Side-chain preferences of a minibinder against a Mesorhizobium DUF982 domain-containing protein

Target sequence: MNRLEFFTPVRIARGHGEPVEEIDNVSEAMTFLRHWPKGRRGPVYQCALNCCAAALAGQMSAEEARKAFKGFARITRLLDDDIALPIRGERMDSAYTPRR

Starting binder, 91 residues: PSFVERFAEEGDHDVLFYVLLKIVEENPGISREYIDLLEEIYRLDEEDGRDFAKAFIFVLRKALGVSEEEFDRMVRKQYRRYMREYRRRRQ

This is the structural model for those sequences.
């Protein structure tokens, strides 16, 4: 397995009759992100992009980049097994209070 | 491994997110979009959320423009602050 290959592909389901796309390496993840709509390039997109770029530069492992890209795909509802984004319980003792 | 690396891998999930939120809140040069991102990551299940939190840490440190050592000190500072408050409430 080369340095930039993912151990497990990230499976992208765009829905509505589109075939599942498997993203198998950092270069393919970068290509996917480069085609992501410009109006939807918020902080989730930027985080995934920066991690994939870091992996290309040798500053981050391919597996770490895969996890960031998977997180992007999860939040934007692209993962093959997603019908809806799982919602964690917001129960957090006193440690974290999200801003609403 | 540094404190922040061990904390991100093994630390209490809710405390990790508290610490990261405090770092963002206390650094005015950091976009408020980072708070929104933290809230999205926290809403993931713990496994995916922890994995993405590691990516968040990398990006946040780069946005802050600080060394790994300085970022580690920032994380330790907020963690110690949390622990002092936690212990005070338990007395």
């Amino acid at each position: 397995m080369n340095r930039l290959e993912f151990f497990t592909p990230v499976r992208i389901a765009r829905g509505h009759g589109e075939p599942v796309e498997e993203i198998d390496n950092v270069s393919e993840a970068m290509t996917f992100l480069r085609h992501w709509p410009k109006g939807r390039r918020g902080p989730v997109y930027q985080c995934a992009l920066n991690c994939c770029a870091a992996a290309l530069a040798g500053q981050m492992s391919a597996e770490e980049a895969r996890k960031a890209f998977k997180g992007f795909a999860r939040i934007t509802r692209l993962l093959d097994d997603d019908i809806a984004l799982p919602i964690r319980g917001e129960r957090m003792d006193s440690a974290y209070t999200p801003r609403r | 491994p540094s404190f922040v690396e061990r904390f991100a891998e093994e630390g209490d999930h809710d405390v990790l997110f508290y610490v990261l939120l405090k770092i963002v809140e206390e650094n005015p040069g950091i976009s408020r979009e980072y708070i929104d991102l933290l809230e999205e990551i926290y809403r993931l299940d713990e496994e995916d959320g922890r994995d993405f939190a590691k990516a968040f840490i990398f990006v946040l440190r780069k946005a802050l423009g600080v060394s790994e050592e300085e970022f580690d000190r920032m994380v330790r500072k907020q963690y110690r602050r949390y622990m002092r408050e936690y212990r005070r409430r338990r007395q």

The site on this DUF982 protein is largely helical. Target Pro43, Val44, Cys47, Ala68, Gly71 and Ile75 form a mostly nonpolar surface, accompanied by the positive charges of Lys67, Lys70 and Arg74. The binder meets these with its third and fourth helices and the loop between them, while its second helix reaches target Tyr96. All structures described here, and every gain, loss or lack of change, are computed rather than measured.

Swapping binder Asp45 to Gly gives a mutant that ranks worse than the starting design. This loop aspartate has no consistent target partner, so lost contacts do not explain why the mutant cannot be placed reliably. Glycine may make the loop too flexible.

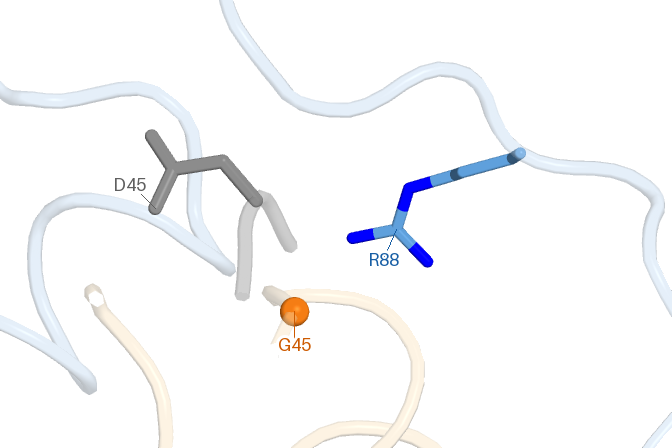
Binder Asp45 to Gly near target Arg88, with the old side chain gray, the new residue orange and target residues blue. The close-ups each come from a single predicted structure, whose polar contacts are dashed; some don't hold up in repeat predictions, and the text doesn't count them.

With binder Phe52 changed to Leu, the design ranks better and becomes the current lead. From the fourth helix, phenylalanine spans target Val44, Cys47, Ala68, Gly71 and Ile75, whereas leucine rests only on Gly71. The binder moves, and its Tyr42 leaves target Tyr96. The smaller side chain may let the helix settle more comfortably despite touching less.

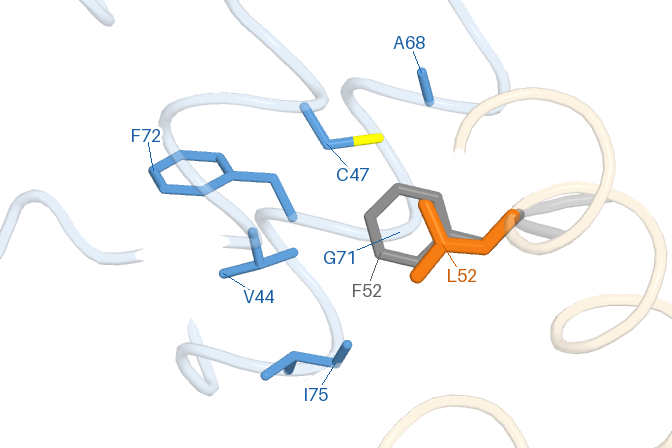
Binder Phe52 to Leu among target Val44, Cys47, Ala68, Gly71, Phe72 and Ile75.

Binder Asp36 to Glu, in the third helix, ranks better and is carried forward. Aspartate makes no lasting contact, while the longer glutamate grazes target Pro43. The accompanying shift brings binder Leu37 against target Cys47, which may matter more than the glutamate's own contact.

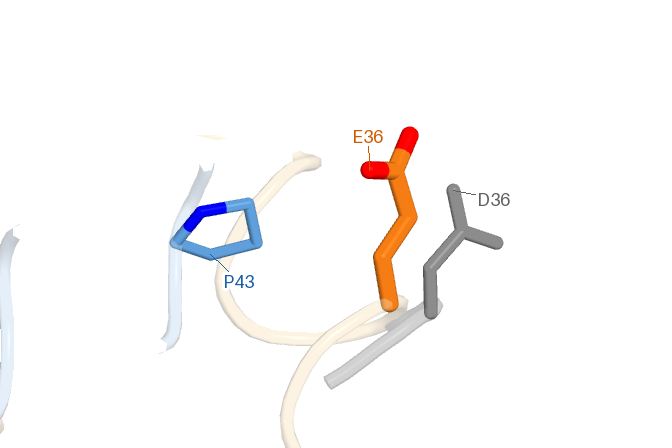
Binder Asp36 to Glu beside target Pro43.

The swap of binder Asp48 to Ala ranks far worse than the current lead. This fourth-helix aspartate forms salt bridges with target Lys70 and Arg74. Alanine cannot pair with either, which probably explains why the mutant finds no dependable position.

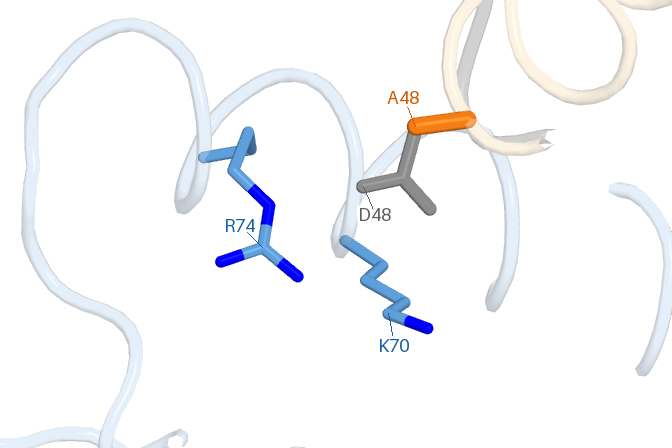
Binder Asp48 to Ala, overlaid on the earlier pose, with target Lys70 and Arg74.

Lengthening binder Asp51 to Glu ranks far worse. On the fourth helix, both acids lie against target Lys67 and form a salt bridge with it. The binder shifts, however, and its Leu52 picks up target Ile75. The contacts show no clear cause, although preserving the charge pair with a longer side chain may displace the helix.

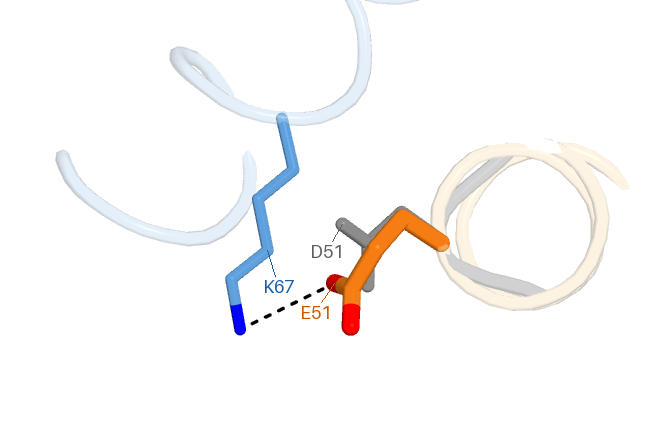
Binder Asp51 to Glu at target Lys67, with the old binder overlaid on the new pose.

When binder Ala55 goes to Thr, the mutant ranks far worse. Alanine sits on the fourth helix against target Ala68, and with threonine no trustworthy arrangement emerges. A branched, polar side chain probably crowds this close approach between helices.

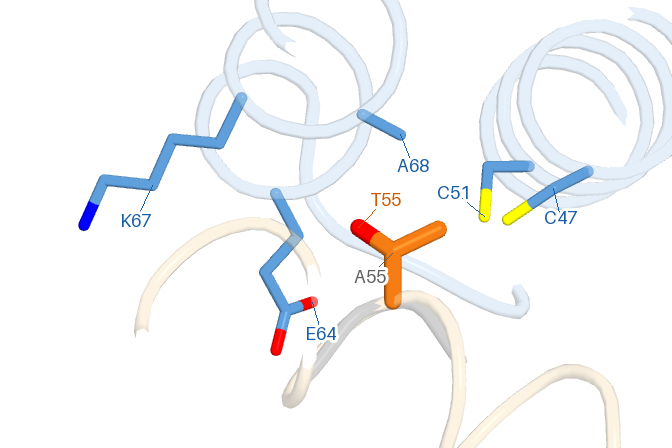
Binder Ala55 to Thr, overlaid on the earlier pose, with target Cys47, Cys51, Glu64, Lys67 and Ala68.

Trimming binder Asp51 to Ala ranks far worse. Alanine still touches target Lys67, but the salt bridge is gone. As the binder moves, its Leu44 gains target Arg74, while its Leu37 and Ala55 lose target Cys47 and Ala68, respectively. Taken with the glutamate mutant, this suggests that position 51 needs both negative charge and short reach.

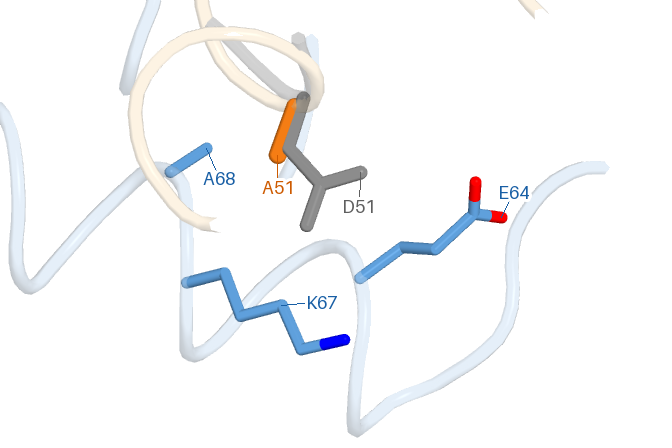
Binder Asp51 to Ala near target Glu64, Lys67 and Ala68, with the old binder overlaid on the new pose.

The binder Asp48 to Gly mutant ranks far worse. Like alanine, glycine offers no charge to target Lys70 and Arg74, and the binder's placement becomes uncertain. Glycine may also loosen the helix, but the missing carboxylate would account for both mutants.

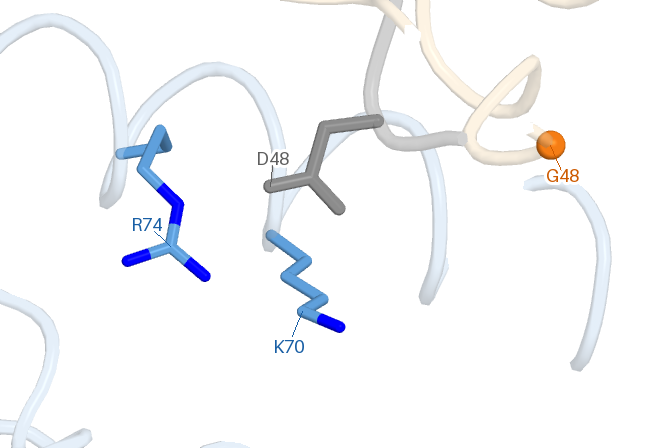
Binder Asp48 to Gly, overlaid on the earlier pose, with target Lys70 and Arg74.

Changing binder Val59 to Asn ranks better, and this mutant takes over as the current lead. Valine, on the fourth helix, only skims target Cys47, Asn50 and Cys51. Asparagine settles against Cys47 and hydrogen-bonds to Asn50, so its amide seems to suit a polar spot that valine cannot satisfy.

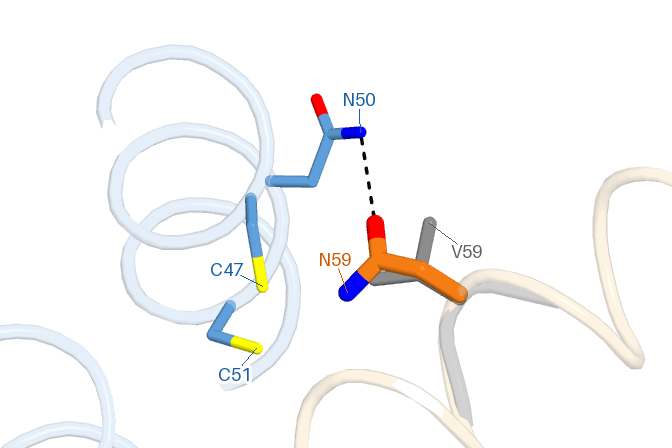
Binder Val59 to Asn near target Cys47, Asn50 and Cys51, with the old binder overlaid on the new pose.

A mutant combining binder Leu37 to Tyr, Asp48 to Glu and Phe56 to Gln ranks far worse. In the current lead, Leu37 covers target Pro43, Val44 and Cys47, binder Asp48 pairs with target Lys70 and Arg74, and binder Phe56 brushes target Cys47. The mutant has no reliable placement. Added bulk, a longer acid or a lost aromatic ring could each contribute, and their effects cannot be separated.

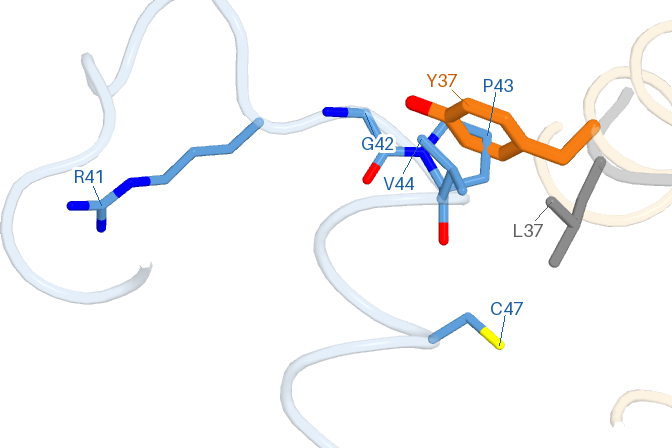
Binder Leu37 to Tyr, overlaid on the earlier pose, with target Arg41, Gly42, Pro43, Val44 and Cys47.

Binder Ala55 to Met ranks far worse. Methionine keeps alanine's contact with target Ala68 and adds Cys47 and Cys51. In the shifted complex, binder Asn59 hydrogen-bonds to the target Cys47 backbone, and binder Lys54 escapes the like charge of target Lys67. Yet binder Leu37 and Leu44 lose target Cys47 and Ile75, respectively. As with threonine, extra bulk here appears to disturb the surrounding fit.

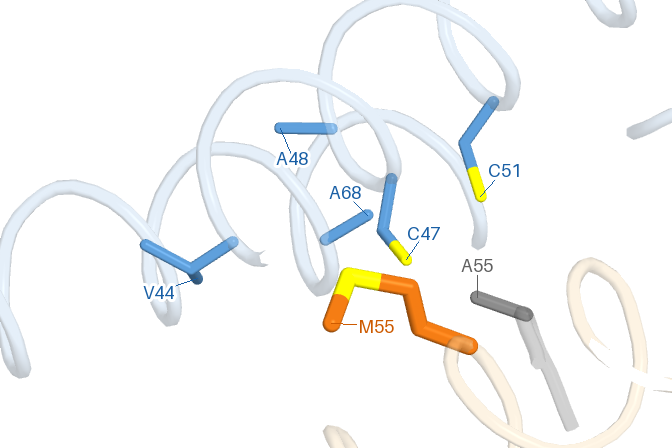
Binder Ala55 to Met among target Val44, Cys47, Ala48, Cys51 and Ala68.

Taking binder Leu37 to Asn yields a design that ranks far worse. Leucine joins the third helix to target Pro43, Val44 and Cys47, whereas the asparagine mutant lacks a convincing position. A shorter, polar amide is probably a poor match for that nonpolar patch.

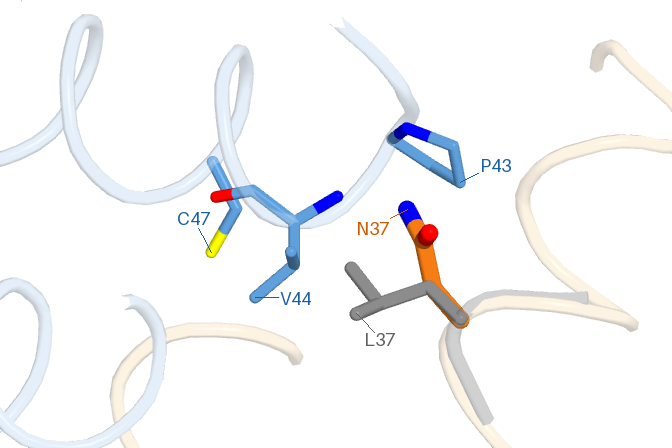
Binder Leu37 to Asn, overlaid on the earlier pose, with target Pro43, Val44 and Cys47.

Together, binder Arg32 to Glu, Tyr42 to Asn and Asp51 to Glu rank far worse. On the third helix, neither residue at position 32 steadily engages the target, and position 42 gives up a faint contact with target Arg91. Binder Glu51 keeps the salt bridge to target Lys67 as the complex rearranges. That swap does badly alone and may suffice to explain this result, leaving the others unresolved.

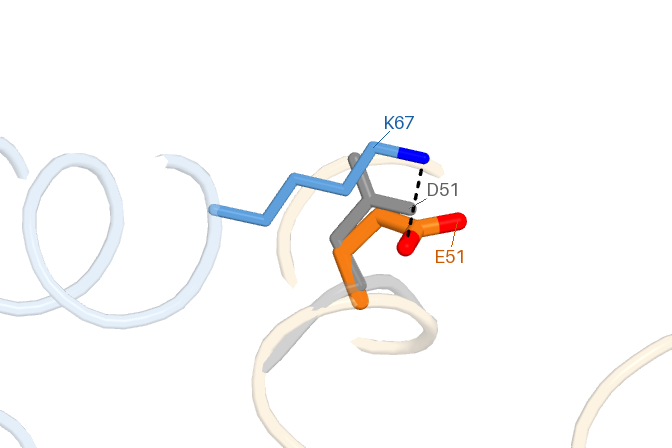
Binder Asp51 to Glu beside target Lys67.

Swapping binder Tyr18 to Lys leaves the ranking about the same, and the current lead stays. This second-helix tyrosine leans on target Tyr96, while lysine finds no regular partner and the binder shifts. The aromatic contact therefore seems dispensable.

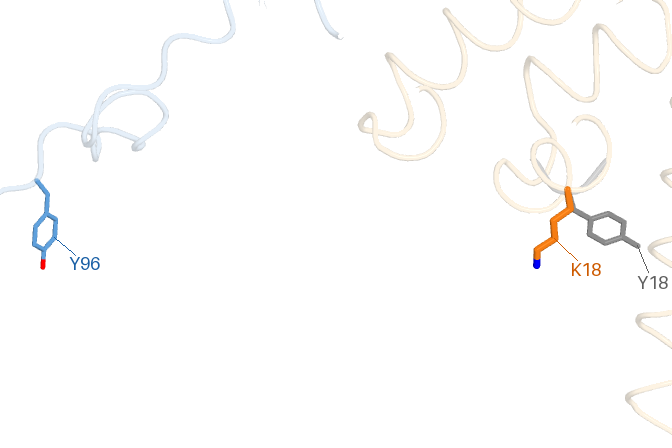
Binder Tyr18 to Lys near target Tyr96.

The binder Glu33 to Phe mutant ranks far worse. Glutamate, on the third helix, lies against target Pro43, and phenylalanine adds target Gln46 as the binder repositions. These contacts do not explain the drop, though a large hydrophobic ring may be poorly accommodated here.

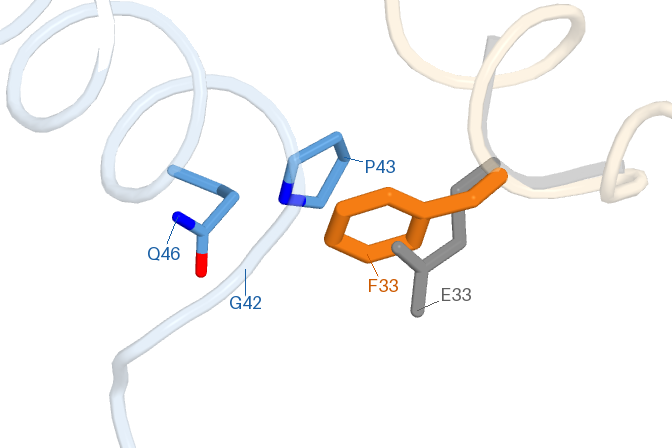
Binder Glu33 to Phe with target Gly42, Pro43 and Gln46.

Combining binder Phe17 to Leu, Glu40 to Gln and Asp45 to Pro ranks better, and all three swaps are kept. Position 17, on the second helix, trades target Tyr96 for a light touch on Met92, and position 40, on the third, stays against target Ile75. Proline meets target Leu85 and Pro86, where aspartate had no steady partner. Elsewhere, binder Asp14 gains a salt bridge to target Arg88, binder Leu21 and Leu38 reach target Met92, and binder Asp48 loses its bridge to target Lys70. A stiffer loop would fit the earlier glycine result, but no single swap can be credited.

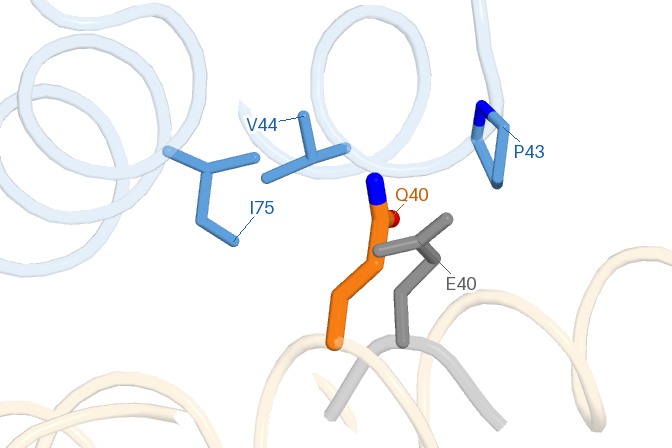
Binder Glu40 to Gln with target Pro43, Val44 and Ile75.

This mutant is the best overall and ranks far better than the start, with a confidently predicted interface. It carries Phe17 to Leu, Asp36 to Glu, Glu40 to Gln, Asp45 to Pro, Phe52 to Leu and Val59 to Asn.

Final binder: PSFVERFAEEGDHDVLLYVLLKIVEENPGISREYIELLEQIYRLPEEDGRDLAKAFIFNLRKALGVSEEEFDRMVRKQYRRYMREYRRRRQ

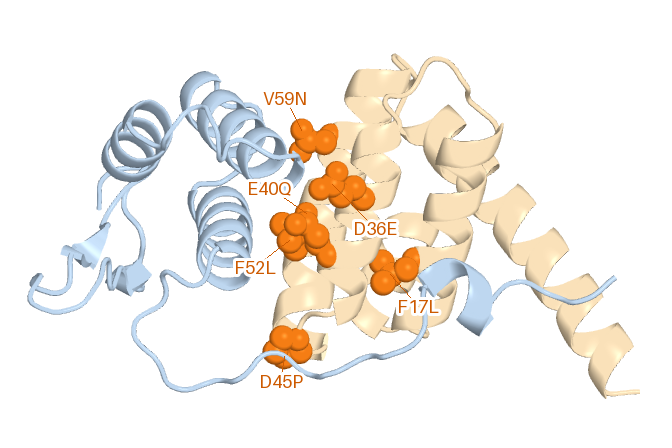
The final complex, with the target pale blue, the binder pale orange and side chains that differ from the start as orange spheres.

Against this target, the predictions favor a binder whose fourth helix presents aspartates at 48 and 51 to target Arg74 and Lys67. The same helix does best with leucine rather than phenylalanine at 52, a small alanine at 55 opposite target Ala68, and an amide at 59 to hydrogen-bond with target Asn50. On the third helix, they favor nonpolar Leu37 over target Pro43, Val44 and Cys47, with glutamates at 33 and 36. Binder Pro45 is supported only in company with Leu17 and Gln40, while position 18 tolerates lysine. The swaps to avoid, on these predictions, remove the charge at 48 or 51, lengthen the acid at 51, enlarge 55, or put asparagine at 37, phenylalanine at 33 or glycine at 45.